Scientist: What is the target, and how does the starting design sit on it?

Colleague: The target is a DUF4375 domain-containing protein from Undibacterium: MTQFTQLPQAVGDLYAAHWLVSEVVNGAFPQFFSNSTGVLAPEALIALRRIGLTDAADITAACMTFFGDSYPRERAVRSKMIDWVWAETLSEDDEHNLDILLDLFSQFLDAIGKDQRAFHLAADEYANRYRASLK

The starting design is a 91-residue minibinder: SISYKYLIFFIFKLLTLKWREGKISKKDAKKGIKKAIKLIKEKEEEGDDNLTVQDVYDYIEEKAPELKDAIEDIKKNAPEFLKNFLKNADR

In silico complex, binder last:
């Protein structure tokens, strides 16, 4: 976190958004939340909004609500709180939440486009706007 | 061997993609994920660290035969998908 907050905002935004997209494309939101890079979820959410991927940001926010009102920054806490996803037996509420999680993953892939094209285009445009602002 | 949690993430991703491609229903994708979790949890509880992704594919085909064609399609691409997944999984 400390090294991340020393970056220029636009660079940090692109970094956080890239990690979130990379992790979610690789192993869905459970992978992202279970990995150390999941510490950046709040920053990645804001970054996606600033980049202009509002649907992807809204979907990320919806996934983060599985952790309640305060997103846990500690990996061990986050990983434990998402363990219900792969429980051998799911409660009725967890069955419903799994259906939601699958839908959100599918919707996220739609929002970033085939081969992440919409993400790459939006990120490049955001980077160009930042460079133009440095006069 | 691969961490068993990451095998679950891998199967979660692959079956979701088959659902999105229209090759299986969401219900069947969810069934396959649950079958994979059942096998992986059993092996983890037994202390068996020799479970492979092929064992998981075979189990899904046995316990959810409606997924057989989807699993066979996954198997055609499995080495490349697994290689790419492992490269990016535990970070």
């Amino acid at each position: 976190m400390t090294q991340f907050t020393q970056l220029p905002q636009a660079v940090g935004d692109l970094y956080a958004a890239h990690w979130l997209v990379s992790e979610v494309v690789n192993g869905a939101f459970p992978q992202f939340f279970s990995n150390s890079t999941g510490v950046l979820a709040p920053e990645a959410l804001i970054a996606l909004r600033r980049i202009g991927l509002t649907d992807a940001a809204d979907i990320t926010a919806a996934c983060m609500t599985f952790f309640g009102d305060s997103y846990p920054r500690e990996r061990a806490v986050r990983s434990k709180m998402i363990d219900w996803v792969w429980a051998e037996t799911l409660s009725e509420d967890d069955e419903h939440n799994l259906d939601i999680l699958l839908d959100l993953f599918s919707q996220f892939l739609d929002a970033i486009g085939k081969d992440q094209r919409a993400f790459h285009l939006a990120a490049d445009e955001y980077a160009n706007r930042y460079r133009a602002s440095l006069k | 061997s691969i961490s068993y949690k990451y095998l679950i993430f891998f199967i979660f991703k692959l079956l979701t993609l088959k659902w999105r491609e229209g090759k299986i229903s969401k219900k069947d994708a969810k069934k396959g994920i649950k079958k994979a979790i059942k096998l992986i949890k059993e092996k983890e509880e037994e202390g068996d660290d020799n479970l492979t992704v092929q064992d998981v594919y075979d189990y899904i085909e046995e316990k959810a035969p409606e997924l057989k064609d989807a699993i066979e399609d996954i198997k055609k691409n499995a080495p490349e998908f697994l290689k790419n997944f492992l490269k990016n999984a535990d970070r």

All structures, and all verdicts on whether binding improves, declines or holds, are computed rather than measured.

On binder helix 1, F9 lies against target P30, Q31 and W86, F12 meets target L98, L101 and L102, K13 hydrogen-bonds to the target backbone, and R20 pairs with target D110. Helix 2 lysines face the target's acidic E95, D99 and D103, while the binder's tail reaches target E23 and N35.

Scientist: What does the first step, T16I with N88Y, do?

Colleague: It gives a poorer predicted binder, so the start remains the parent, the design we build on. I16 adds contact with target L102, but Y88 loses a backbone hydrogen bond to target Q31, and neighbouring binder A89 loses one to target N35. Either replacement could be responsible.

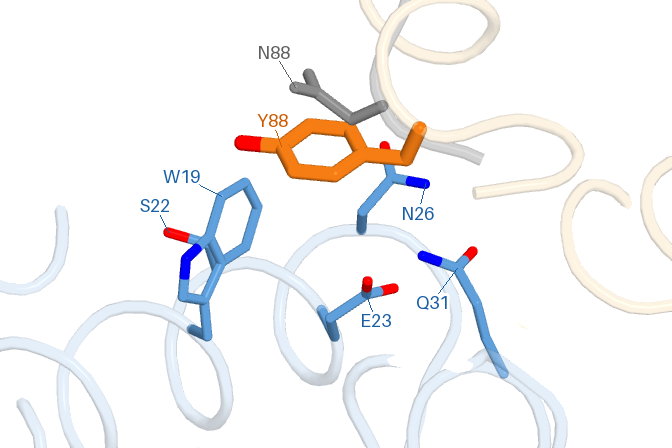
N88Y near target S22, N26 and Q31, with the old side chain gray, the new orange and target residues blue. Here and below, any dashes link polar atoms that lie close in one sampled model; a bond that most other predictions lack is treated as absent in the text.

Scientist: And Y6N with R91W?

Colleague: That is also a poorer predicted binder. Both positions leave the target: Y6's hydrogen bond to N35 goes, as do R91's links to S22, E23 and S36. Tryptophan cannot replace arginine's salt bridge.

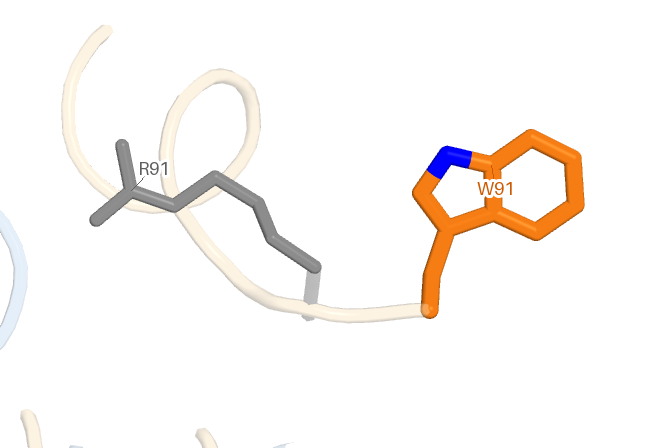
R91W, with the old binder laid onto the new pose.

Scientist: What about K26S with R91S?

Colleague: The result is a far poorer predicted binder. The short, neutral serines give up salt bridges to target D103 and E23, and binder D90 loses its own to target R75. Losing these together may explain the drop.

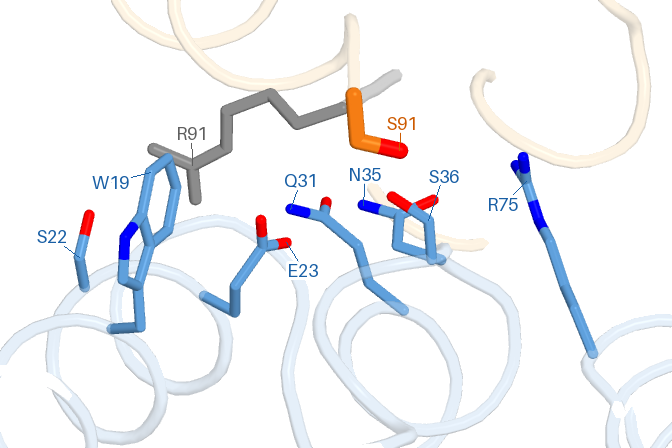
R91S near target E23, S36 and R75.

Scientist: How do F9Q and K30R fare?

Colleague: They make a much poorer predicted binder. R30 keeps the salt bridges but leaves target L102, while Q9 no longer covers target G27, P30 and S34. A flexible amide probably fits that surface less well than a flat ring.

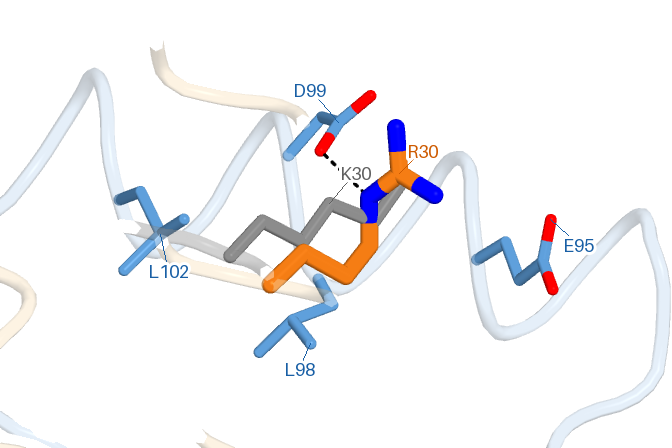
K30R among target E95, L98, D99 and L102.

Scientist: And K26Y with F85L?

Colleague: Again, a far poorer predicted binder. Y26 hydrogen-bonds to target D99 but has no charge to pair with target D103. On helix 4, L85 loses the ring's contact with target N26.

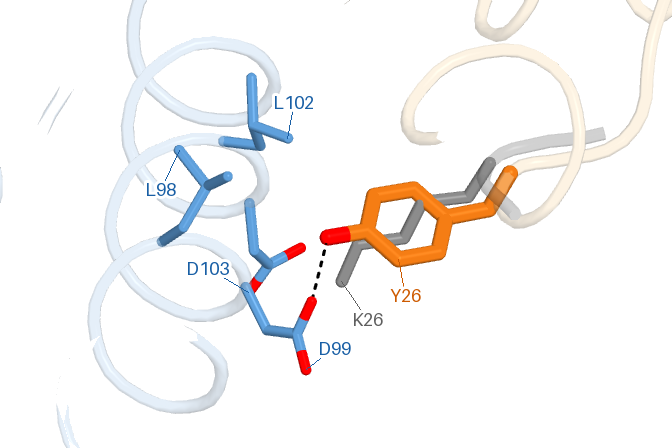
K26Y beside target D99, L102 and D103.

Scientist: What happens with T16Y and K30R?

Colleague: This is a much poorer predicted binder too. Y16 trades target F105 for L102, and R30 leaves target L98. Its salt bridges survive, suggesting that shape matters here as well as charge.

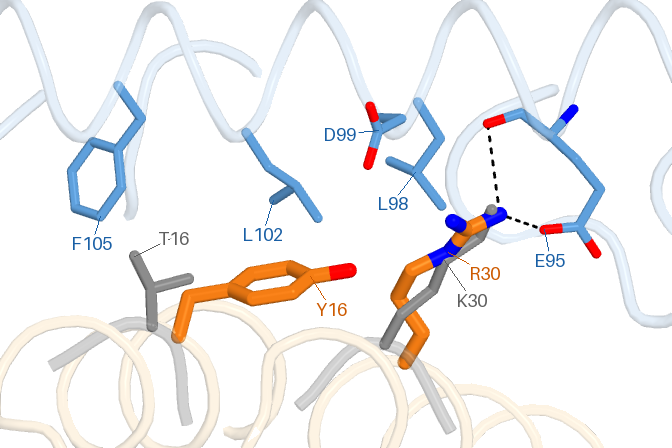
K30R and T16Y with target E95, D99, L102 and F105.

Scientist: What about F9T with K13N?

Colleague: The pair yields a far poorer predicted binder. N13 retains the hydrogen bonds to the target backbone but no longer lies against target N26. T9 gains a hydrogen bond to target Q31 while uncovering G27, P30 and S34, apparently a bad exchange.

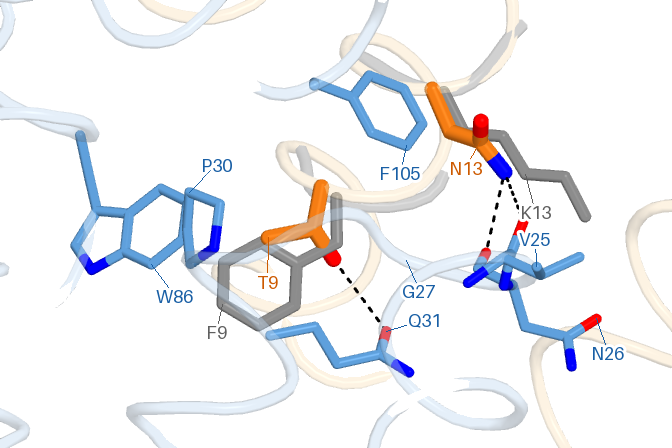
F9T and K13N near target V25, N26, Q31 and W86.

Scientist: And L39F with L51Y?

Colleague: That is a better predicted binder, and it becomes the parent. Neither position, in helix 2 and a loop respectively, steadily touches the target before or after. Binder Y6 gains a hydrogen bond to target R75, and binder K41 leaves target W86. The rings might adjust the binder's own packing, but the contacts don't establish a cause.

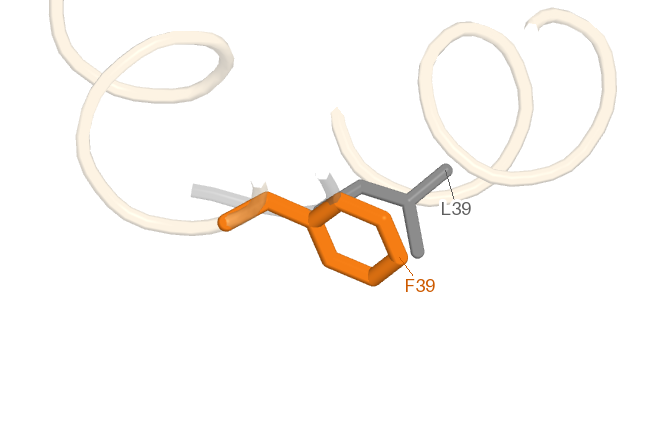
L39F, with no target residue close enough to draw.

Scientist: From that parent, what do K5A and F85K do?

Colleague: They give a comparable predicted binder, and the parent stays. Position 5 loses its hydrogen bond to target S79, and position 85 its contacts with target N26, so these seem dispensable here.

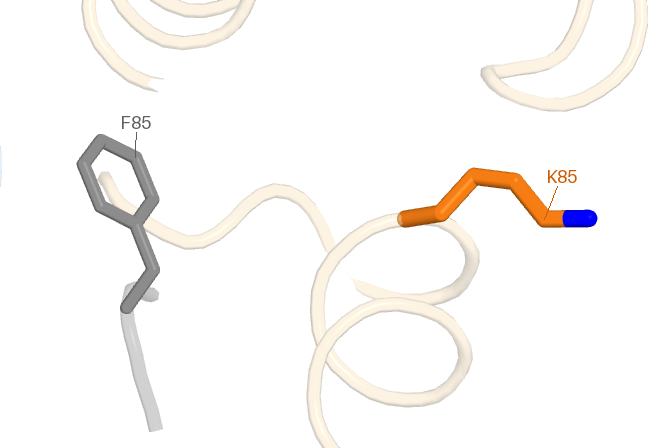
F85K, with the old binder laid onto the new pose.

Scientist: How about Y6T with A29Y?

Colleague: A much poorer predicted binder results. Y29 settles against target L102, but T6 loses the hydrogen bonds to target N35 and R75. Binder F12 also leaves target L98, so the added ring may disturb the neighbouring fit.

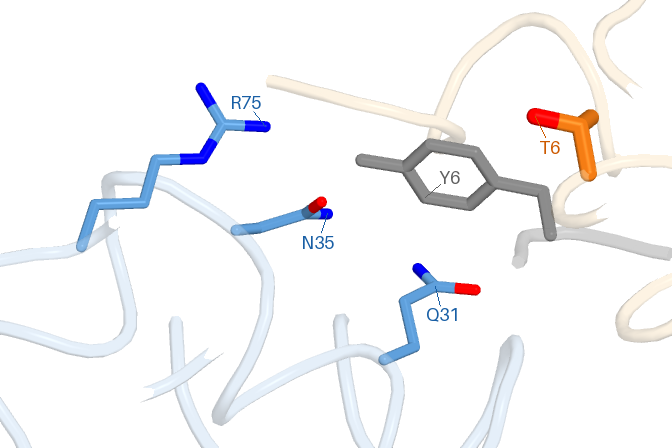
Y6T near target Q31, N35 and R75.

Scientist: And F9H with I33W?

Colleague: They produce a far poorer predicted binder. H9 loses target S34 and W86, while W33, on helix 2, leaves target L102 and reaches V85 and W86. The bulky indole may compete for space that F9 used.

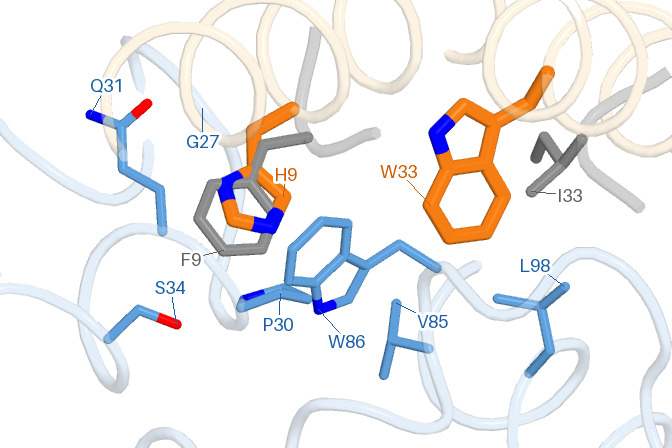
F9H and I33W around target P30, V85, W86 and L98.

Scientist: What does L17S with I33E give?

Colleague: Another much poorer predicted binder. L17 only grazes target L109 in the parent, but I33 rests against target L98 and L102, contact that E33 mostly loses. A carboxylate probably suits those leucines badly, especially with target acids nearby.

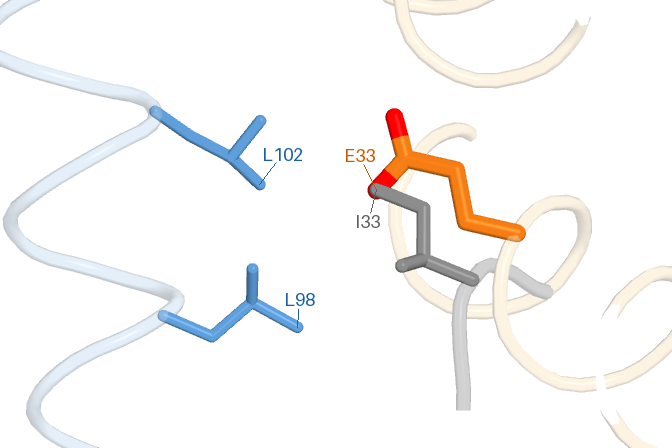
I33E beside target L98 and L102.

Scientist: What about Y6N with K41L?

Colleague: This step gives a better predicted binder, and both replacements join the parent. Where K41 only skims the target, L41 lies against its W86, and binder K5 gains a salt bridge to target D83. N6 loses tyrosine's hydrogen bonds. Since Y6N also appears in an earlier losing pair, leucine against the indole is the likelier benefit, though no variant isolates it.

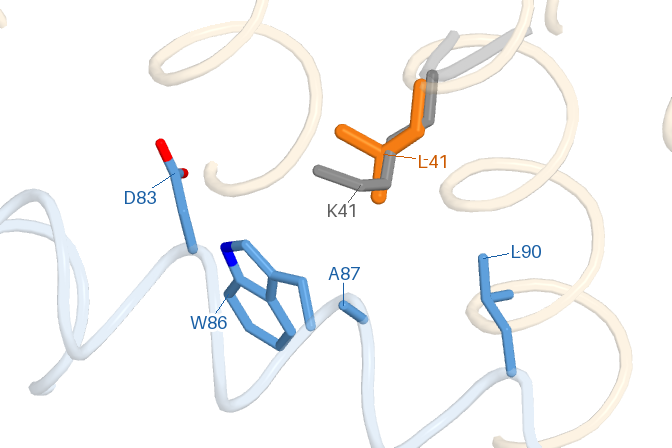
K41L near target D83, W86, A87 and L90.

Scientist: And T16V with F81L?

Colleague: It is about as good a predicted binder as the parent, and isn't kept. Valine, shaped like threonine, holds on to target F105 and adds L102. Position 81, on helix 4, has no lasting target contact either way.

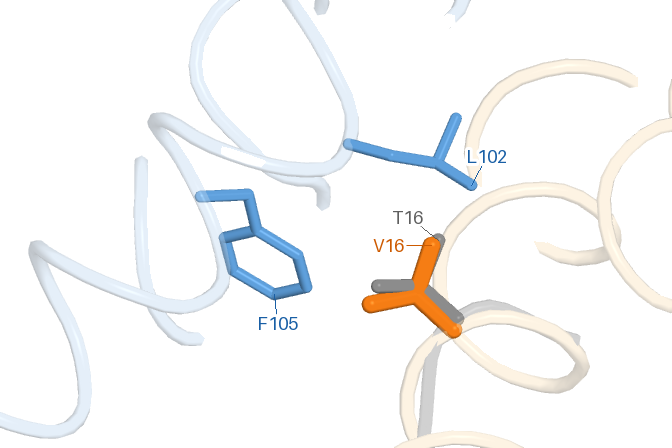
T16V beside target L102 and F105.

Scientist: How do K5A and K13P fare?

Colleague: They make a far poorer predicted binder, and the pose shifts. A5 loses the links to target S79 and D83, and P13 the hydrogen bonds to the backbone of target V25 and N26. K5A is tolerated in an earlier pair, so suspicion falls on proline, which can also distort a helix.

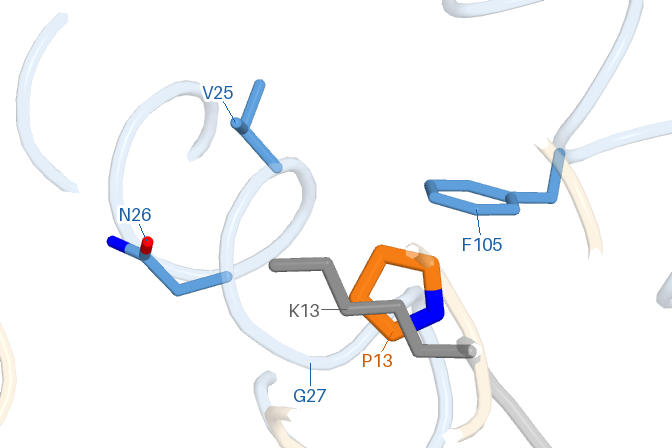
K13P near target V25, N26 and F105.

Scientist: What about I8A with T16S?

Colleague: That is a poorer predicted binder. S16 still meets target F105, but A8 hardly reaches target W86. Trimming both side chains probably leaves less nonpolar surface buried along helix 1.

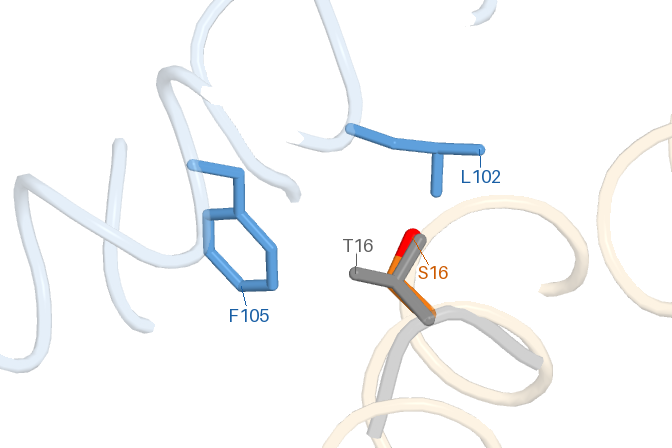
T16S with target L102 and F105.

Scientist: And K26I with I37V?

Colleague: As a predicted binder it is roughly level with the parent, which stays. V37 preserves contact with target W86 and L90. I26 gives up the salt bridges to target D99 and D103, so lost charge alone is unlikely to explain the earlier results with K26S and K26Y.

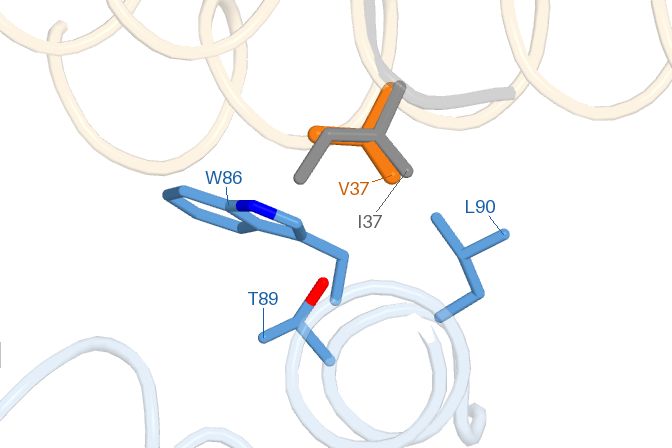
I37V beside target W86, T89 and L90.

Scientist: What do R20K and K30Q do?

Colleague: They give a much poorer predicted binder. K20 reproduces arginine's contacts with target S106, L109 and D110, whereas neutral Q30 loses the salt bridges to target E95 and D99. That points to position 30, without clearing R20K.

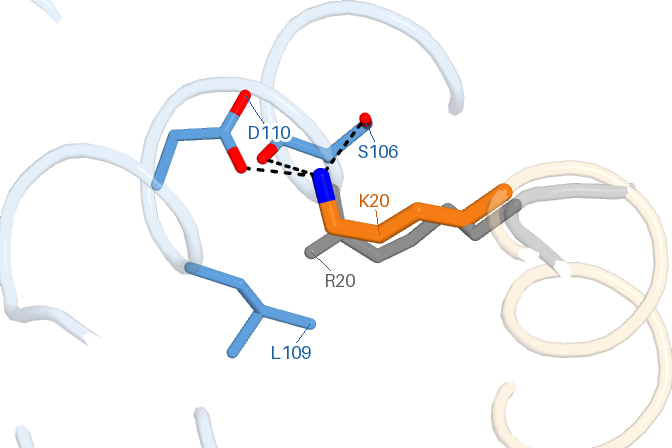
R20K near target S106, L109 and D110.

Scientist: And K5S with F9N?

Colleague: The design is a poorer predicted binder. S5 loses target S79 and swaps the salt bridge to target D83 for a hydrogen bond. N9 leaves target S34 and hydrogen-bonds to W86 instead of lying against it, probably an inadequate substitute for the ring.

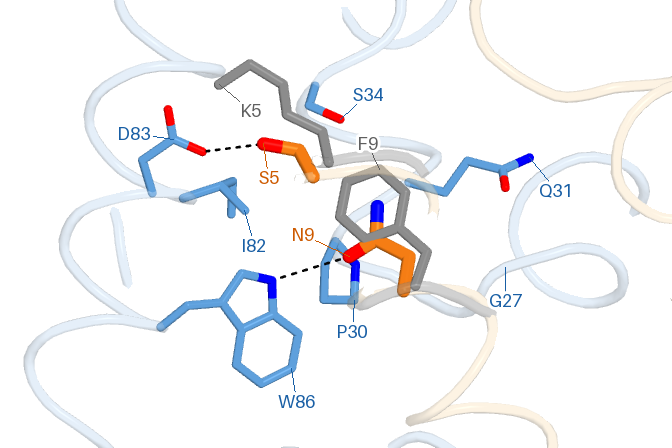
F9N and K5S near target P30, Q31, D83 and W86.

Scientist: Which design comes out best overall?

Colleague: The one carrying Y6N, L39F, K41L and L51Y: SISYKNLIFFIFKLLTLKWREGKISKKDAKKGIKKAIKFILEKEEEGDDNYTVQDVYDYIEEKAPELKDAIEDIKKNAPEFLKNFLKNADR

It is a far better predicted binder than the start, and its interface is modelled with confidence.

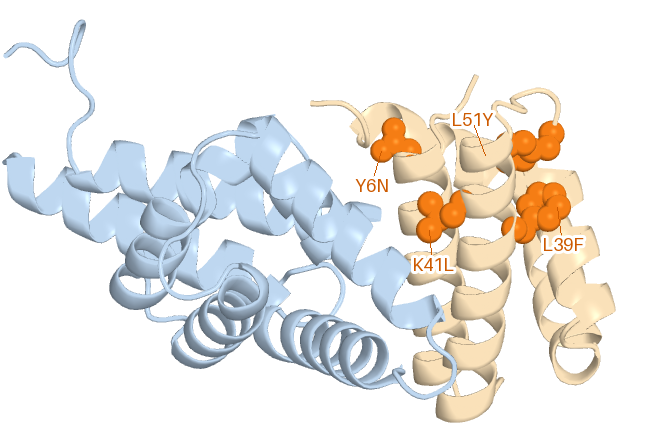
The final complex, target pale blue and binder pale orange, with side chains changed from the start as orange spheres.

Scientist: So what does this target want from a binder?

Colleague: The predictions favor nonpolar cover for target W86 and the patch formed by its L98, L102 and F105. On the binder, that means phenylalanine at 9 and 12, aliphatic side chains at 8, 33, 37 and 41, and compact threonine or valine at 16. Around these, they favor binder K13 reaching the backbone of target V25 and N26, K30 facing target E95 and D99, a positive residue at 20 facing target D110, and R91 facing target E23. Away from the interface, aromatics at binder 39 and 51 help as a pair.

The replacements all come in pairs and F12 is never varied, so individual roles are inferences. Binder positions 5, 26 and 85 each tolerate a change in some settings. The predictions argue against polar residues at 9, proline at 13, bulky rings at 16, 29 or 33, an acid at 33, shrinking I8, and replacing K30 or R91.